Substitutions in a minibinder against a DUF2059 domain-containing protein

The target was a DUF2059 domain-containing protein.

Target sequence: MIRTLAKPLAVLGVLVALSSGAAAQEFAKDHIASARAAIEASRVSEGFDNILLMVAQQTKGLFQRSNPALMPTIEEVTNKVAIDMAARRVDLDKEIQRIWASKFSKAELDEIAKFYNSAVGKKLANETQAMVAASAQFVVKWQQQLSQDMVAKVREEMKARGHAL

Starting binder, a 64-residue minibinder: SSELRDAVIDILDAGSLNIKGSIYSKLYKAIEKTLDIIEENPDDEDAYELLEFYLYIFFYFKFQ

In silico complex, binder last:
């Protein structure tokens, strides 16, 4: 902690300006910490927790379908490789933190974290995945009905114009 | 400190019979390395997040 230098007030404006202007790709540590807190409280990145394992399952399937006699070996090797690659999650999390810091000030990120730590904010964060999944199921049904009706309406209009489709 | 390590090791030991030995050993080693990093630098928030992710992976294999 390097708060030691003391000749403060006129110099502070210059130092703030210099650090702000130079750091387009880098954000202050407290800005990144606020982004991390907001991301954690909102649970947005928890949807990424299963990606590594999902890719591992897909990779197993790829090799096991072509090599049935090697299924146990492929499973073991693939799981070990997935664990070796798990540390790459740090790179993903750092990039998400930079994206949030690029879109929101530290103060705004602190407000976002405060909201998601409230009772209703926690409920929203906890229920979002289920609400999105239920919505997606209805969207499939809605798309199917939309398609059927659009085909029928287009066919009707084409017939009215003398084209039997 | 050593309290975090003890708690995490207790979790791993409790699940050891549910996970294939070679996978367990690999996770155990990765988790130990991450705990070493945390103990040397308690402010390394990336290391805490990585520890949480390894525990997520551990519970995935435990309940598979």
């Amino acid at each position: 902690m390097i708060r030691t230098l003391a000749k403060p007030l006129a110099v502070l404006g210059v130092l703030v300006a210099l650090s702000s202007g130079a750091a387009a790709q880098e954000f202050a540590k407290d800005h990144i910490a606020s982004a991390r807190a907001a991301i954690e409280a909102s649970r947005v990145s928890e949807g990424f927790d299963n990606i590594l394992l999902m890719v591992a399952q897909q990779t197993k399937g790829l090799f096991q379908r072509s090599n049935p006699a090697l299924m146990p070996t492929i499973e073991e090797v693939t799981n070990k490789v997935a664990i070796d690659m798990a540390a790459r999650r740090v790179d993903l999390d750092k990039e998400i933190q930079r994206i949030w810091a690029s879109k929101f000030s530290k103060a705004e990120l602190d407000e976002i974290a405060k909201f998601y730590n409230s009772a209703v904010g926690k409920k929203l964060a906890n229920e979002t995945q289920a609400m999105v999944a239920a919505s997606a199921q209805f969207v499939v049904k809605w798309q199917q009905q939309l398609s059927q009706d659009m085909v029928a309406k287009v066919r009707e209009e084409m017939k009215a114009r003398g084209h039997a489709l | 400190s050593s309290e975090l390590r003890d708690a995490v090791i207790d979790i791993l030991d409790a699940g050891s019979l549910n996970i294939k030995g070679s996978i367990y050993s690999k996770l155990y080693k990765a988790i130990e390395k991450t705990l070493d990093i945390i103990e040397e630098n308690p402010d390394d928030e990336d290391a805490y997040e990585l520890l949480e992710f390894y525990l997520y992976i551990f519970f995935y294999f435990k309940f598979q």

Every structure and outcome here was computed, and none was measured in an experiment.

In round 1, after Y60G, the binder was predicted to bind far more loosely than the starting design. Y60, on the binder's third helix, had rested against target L53, and with glycine there the complex could not be modelled with confidence. Glycine offers a leucine no side chain to pack against and also tends to destabilize helices, so either effect could have contributed.

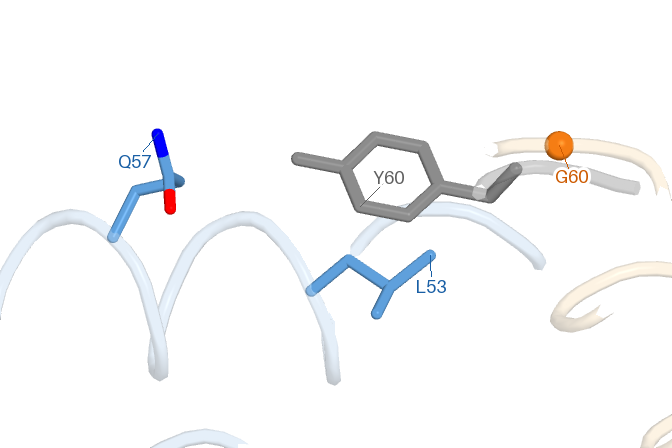
Y60G is laid onto the earlier pose near target L53 and Q57, with the old side chain gray, the new residue orange and the target's residues blue. Dashes in these pictures mark polar contacts in a single prediction; the text follows the consensus of the predictions, so the two can differ.

Round 2 tested E49Y, which underperformed the running best in predicted binding. Binder E49, also on the third helix, had formed a salt bridge with target R36 while lying close to the like-charged D93. Tyrosine still packed against R36 and made a hydrogen bond to target E40, but the salt bridge was gone, and binder F61 lost touch with target L53. Pairing with the arginine seemed to be worth more than escaping the nearby negative charge.

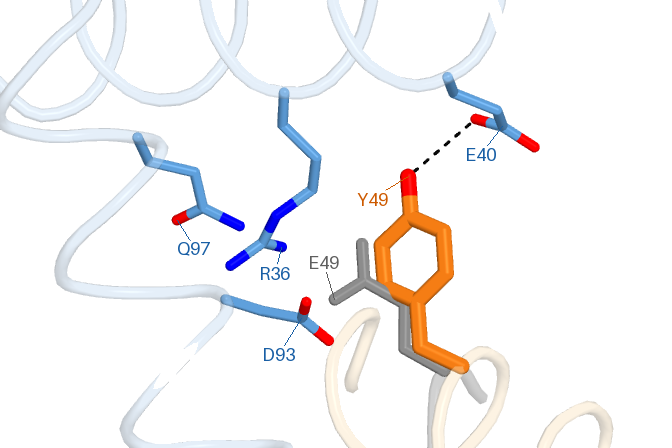
E49Y is shown with target R36, E40 and D93.

In round 3, the I23V+E49D variant looked like a better binder in the predictions and became the running best. On the second helix, valine packed against target N79 as isoleucine had. Aspartate kept the salt bridge to R36, although it sat near both E40 and D93 of the target. Binder D46 added packing against target K94, while Y56 lost its contact with target N50 and F61 its contact with target L53. These mixed changes did not clearly explain the gain, and neither substitution was tested alone.

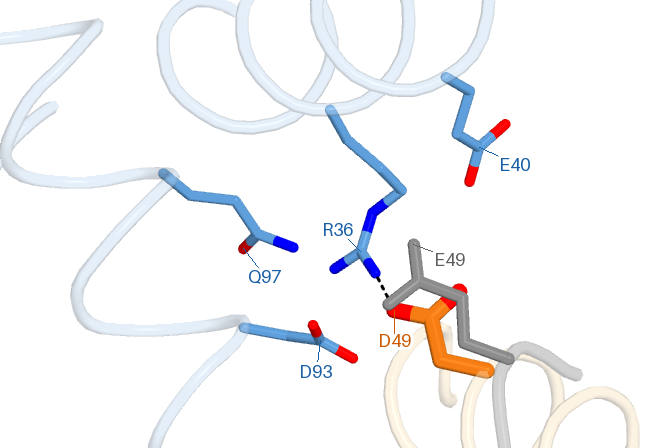
E49D is shown with target R36, E40 and D93.

Introduced into the running best in round 4, D46E+F61H was predicted to loosen binding greatly. No reliable pose emerged. Binder D46 had formed salt bridges with target R36 and K94 and packed on V90 and K94, while F61 had lain against target N79 and I83. A longer acid may have fitted poorly between the basic residues, or the more polar histidine may have suited I83 less well than phenylalanine.

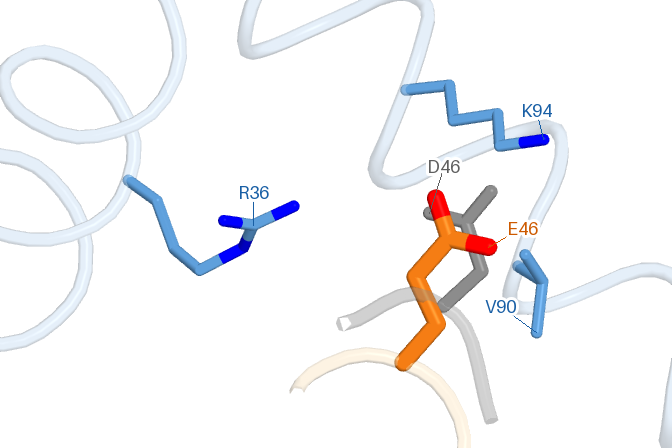
D46E is shown with target R36, V90 and K94.

Round 5's F53E+I57Q was computed to be highly unfavorable for binding. The model found no convincing placement for the binder. In the middle of the third helix, F53 had covered target D49, L52, A86 and R89, while I57 only grazed target L52 and A86. Both substitutions put polar groups on a largely nonpolar face, but this round could not separate their effects.

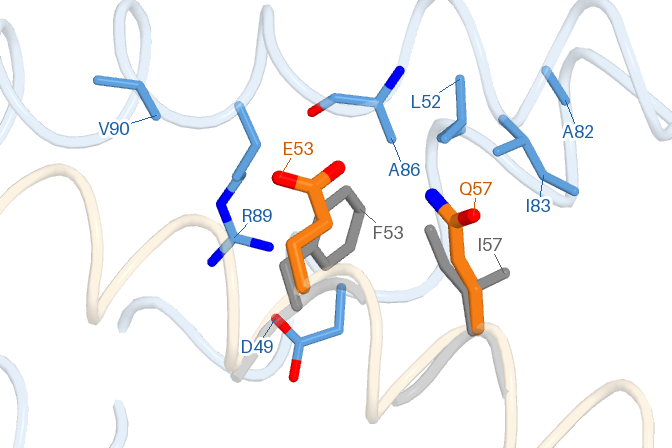
F53E and I57Q are laid onto the earlier pose near target D49, L52, A86 and R89.

After L27K+E45L+F53L in round 6, the binder was expected to bind much more weakly, and its position on the target was uncertain. Binder L27 had packed against target I83, and E45 against target R36. The variant put a charge beside the isoleucine, removed an acid near the arginine and shrank the side chain facing A86 and R89. Any of these could have been costly.

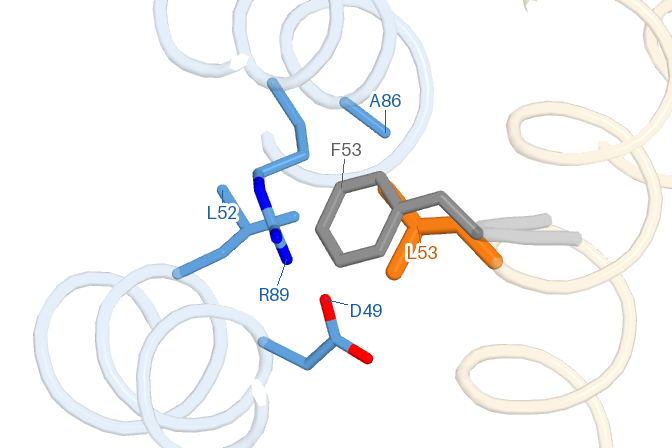
F53L is shown with target D49, L52, A86 and R89.

The binder carrying F53N, in round 7, fell far short of the running best in predicted binding. It had no dependable pose. Because this substitution came alone, the loss could be traced to binder position 53. Asparagine was probably too short, with too little carbon surface, to replace the ring's packing against target A86 and R89.

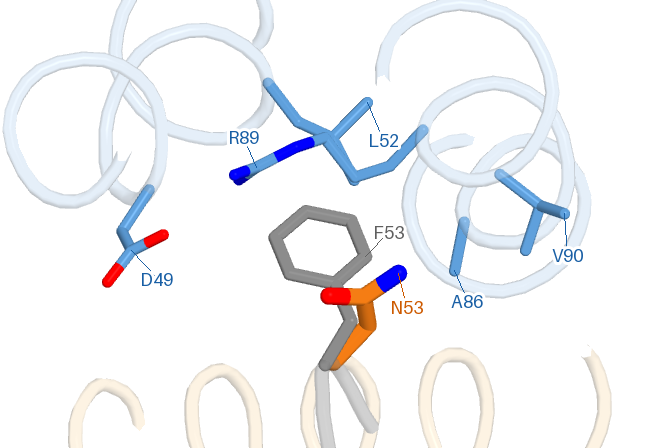
F53N is shown with target D49, L52, A86 and R89.

In round 8, the S22N+L27Y variant looked like a much worse binder in the model, with no confidently predicted complex. On the second helix, S22 had hydrogen-bonded to target E76 and packed on K80, and L27 had met target I83. Both replacements were larger, so crowding of this helix against the target was a plausible cause, though neither was examined separately.

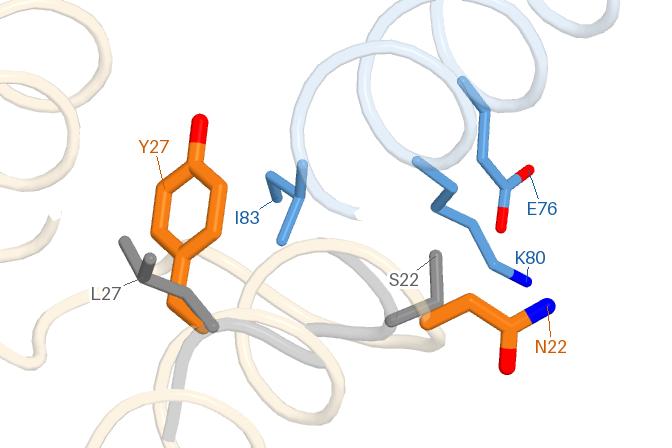
S22N and L27Y are laid onto the earlier pose near target E76, K80 and I83.

Made alone in round 9, I57Q sharply loosened predicted binding and left the pose unresolved. Binder I57 had only brushed target L52 and A86, so its direct contacts hardly explained so large a loss. It may have helped keep water out of a nonpolar part of the interface, or supported the binder's own fold. This substitution could also have been enough to account for round 5.

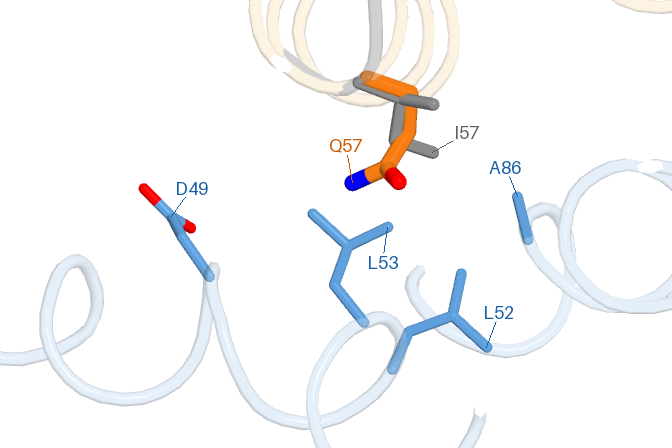
I57Q is laid onto the earlier pose near target L52, L53 and A86.

Round 10's K20N+E52D+F53E was favorable for predicted binding and became the running best. In the loop before the second helix, N20 packed against target E76, which K20 had only skimmed. Binder residue 52 had no stable target contact before or after. E53 gave up the phenylalanine's contacts with target D49 and L52 but still packed on A86 and R89. Glutamate reaches farther than asparagine, and its charge may have suited the arginine, although no salt bridge was seen.

Elsewhere, binder S22 gained a hydrogen bond to target K80, L50 reached target A86, and Y56 regained target N50. Binder K26 stopped packing on target D84, and D46 lost its salt bridge to R36. None of the substitutions could take the credit alone, but position 53 evidently did not need an aromatic ring in this setting.

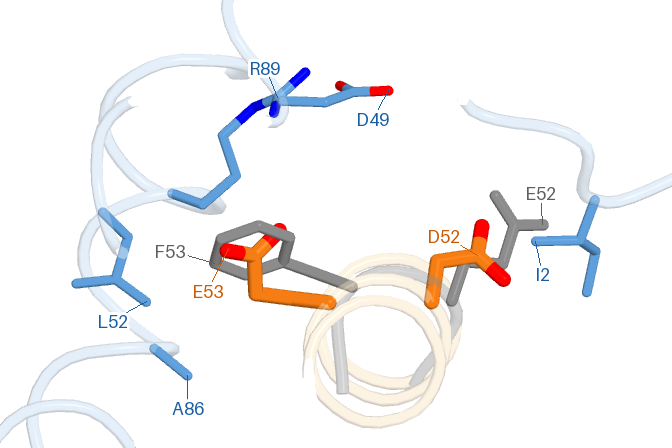
F53E and E52D are shown with target D49, L52, A86 and R89.

After F63N in round 11, the binder was predicted to bind more tightly, and this variant was carried forward. Position 63, at the end of the third helix, made no lasting contact with the target as either residue. Binder Y54 did gain packing against target I83. The benefit was presumably indirect, perhaps a small shift in how the helix sat, and the contacts did not establish its cause.

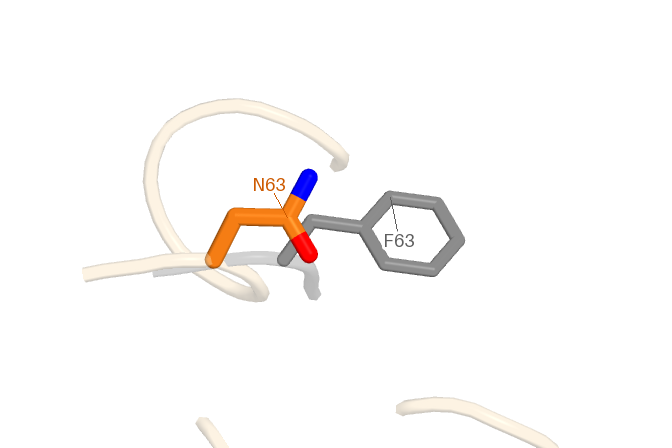
F63N is shown with no target residue close enough to be drawn.

Round 12 applied I57Q to this new running best, and the variant trailed it badly in predicted binding. Binder I57 by now packed against target L52 and L53, and with glutamine no trustworthy pose was found. A polar amide was probably a poor substitute for a branched hydrocarbon beside these leucines.

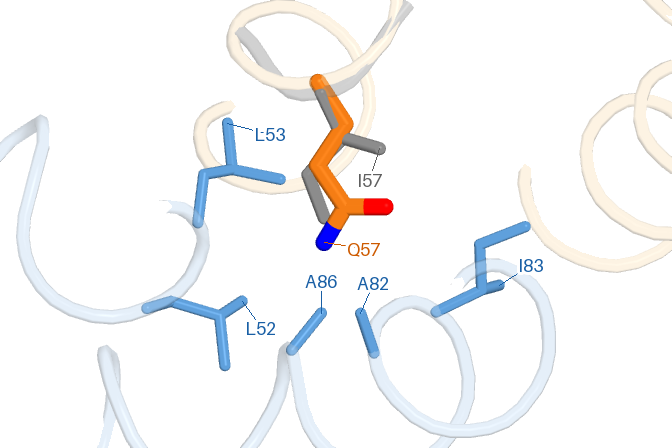
I57Q is laid onto the earlier pose near target L52, L53 and A86.

The E53D variant of round 13 looked like a far worse binder in the model. Aspartate still touched target R89 but no longer reached A86. Binder L50 also lost target A86 and V90, and D46 stopped packing on target K94. The charge was unchanged and the side chain just one carbon shorter, which suggested that reach mattered here, as the asparagine of round 7 had also implied.

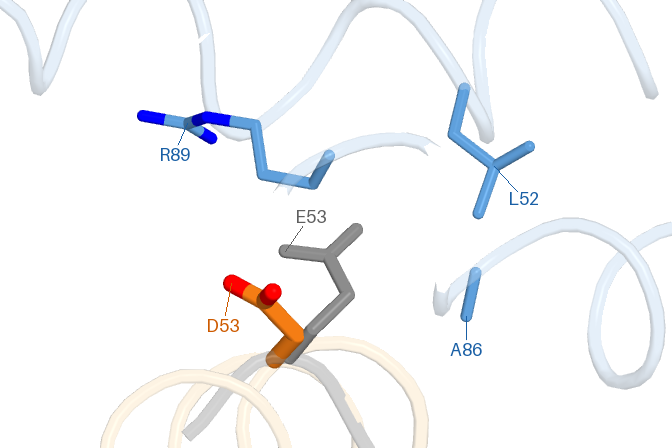
E53D is shown with target L52, A86 and R89.

In round 14, I9M+I57Q was predicted to weaken binding heavily. Position 9, on the first helix, had no persistent target contact with either side chain. This time binder Q57 could be placed: it packed on target L53 and hydrogen-bonded to the backbone of A82, but lost L52. The hydrogen bond apparently did not repay the cost of putting an amide in a nonpolar site, though a contribution from I9M could not be excluded.

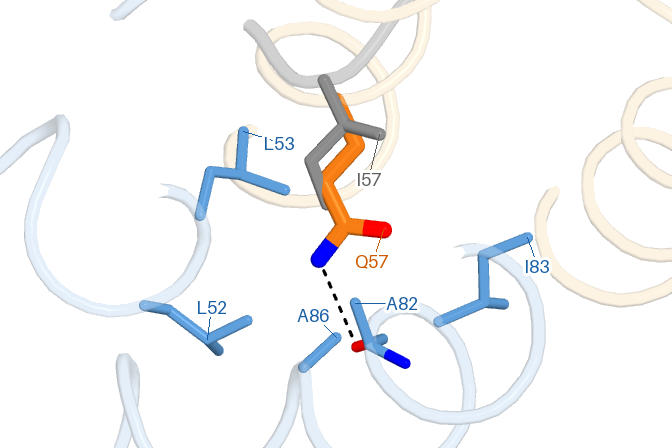
I57Q is shown with target L52, L53 and A82.

Round 15's N18F+I57Q was strongly unfavorable in the predictions. The binder could not be placed with any certainty. N18, on its first helix, had made no regular contact with the target, whereas I57 had packed on target L52 and L53. Since I57Q alone had done similar damage, the round showed only that N18F did not rescue it.

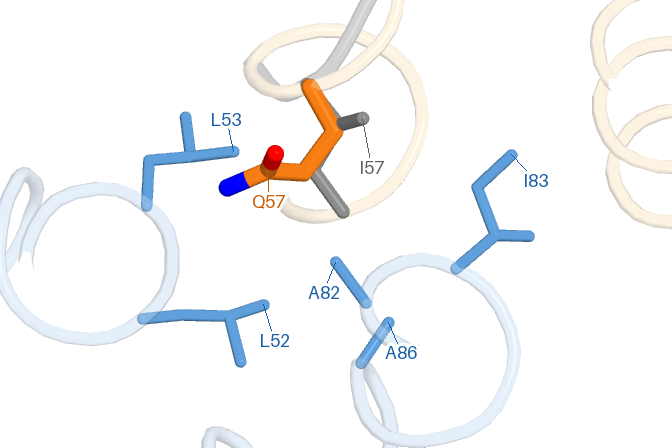
I57Q is laid onto the earlier pose near target L52, L53 and A82.

After F59D in round 16, the binder was expected to bind about as before, and the running best was retained. Neither side chain at this third-helix position engaged the target consistently. Neighboring Y60 gained a hydrogen bond to the target's Q57, with no evident benefit. Even a swap from aromatic to charged seemed tolerable at this spot outside the interface.

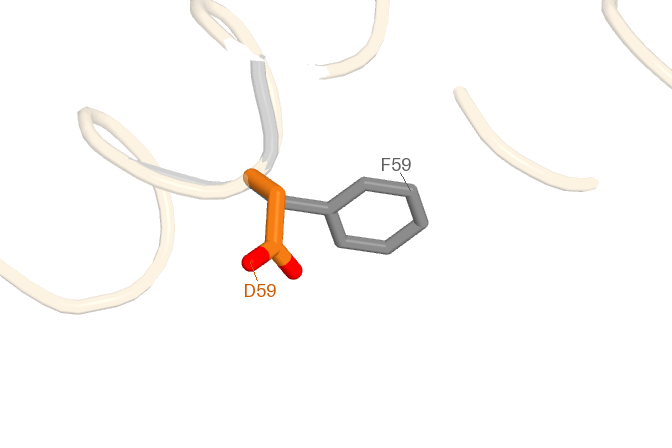
F59D is shown with no target residue close enough to be drawn.

The binder carrying D6E+L27A+I57Q, in round 17, greatly underperformed the running best in predicted binding. Its pose was indeterminate. D6, on the first helix, had lain outside the interface. L27A cut back the side chain that met target I83, while I57Q again placed an amide by target L52 and L53. The glutamine could have explained the loss by itself, so the cost of alanine remained unknown.

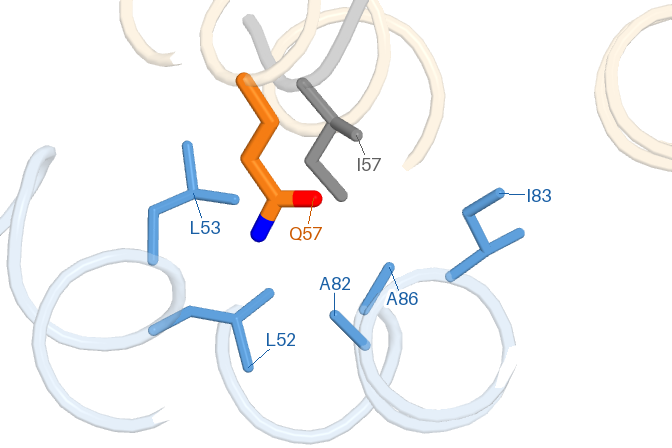
I57Q is laid onto the earlier pose near target L52, L53 and I83.

In round 18, the D13E+L27A+I57Q variant looked like a much poorer binder in the predictions, again without a credible modelled pose. Binder D13 was another first-helix residue with no steady hold on the target. Lengthening it did not offset the removal of the nonpolar side chains that had faced target I83, L52 and L53.

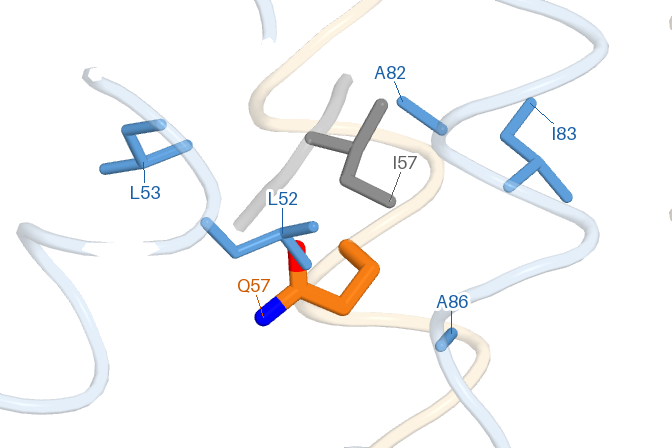
I57Q is shown with target L52, L53 and I83.

The best design overall was the one from round 11, carrying K20N+I23V+E49D+E52D+F53E+F63N. It was predicted to bind far better than the starting design, with a confidently modelled interface.

Final sequence: SSELRDAVIDILDAGSLNINGSVYSKLYKAIEKTLDIIEENPDDEDAYDLLDEYLYIFFYFKNQ

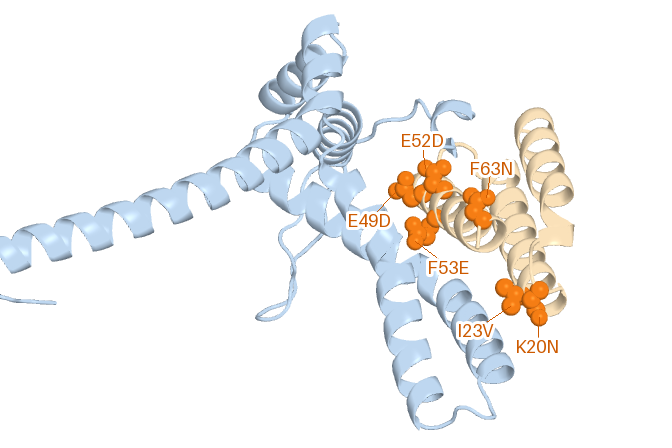
The whole final complex is shown with the target pale blue, the binder pale orange and the side chains that differ from the start as orange spheres.

Taken together, the predictions favored a binder whose second and third helices covered the target's L52, L53, I83, A86, A87 and V90 with nonpolar and aromatic side chains. Binder I57 against the target's leucines and Y60 against L53 had the most direct support, since single substitutions at each were very costly. L27, L50, Y54, Y56 and F61 completed that surface. L27 and F61 were changed only in combinations, and the other three were never varied. Position 53 did best with a side chain long enough to lie against both A86 and R89, either phenylalanine or, alongside K20N+E52D, glutamate.

Around that core, the predictions favored complementary polar groups. An acid at binder position 49 paired with target R36, as did E45, and D46 paired with target K94. On the second helix, K26 paired with target D84, a small S22 hydrogen-bonded to target E76 and K80, and V23 packed on target E76 and N79. Away from the interface, positions 59 and 63 accepted polar residues.

The predictions argued against glutamine at binder position 57, glycine at 60, the short asparagine or aspartate at 53, and trading the acid at 49 for tyrosine. New hydrogen bonds did not make up for lost nonpolar packing or a lost salt bridge in the variants where that exchange was modelled.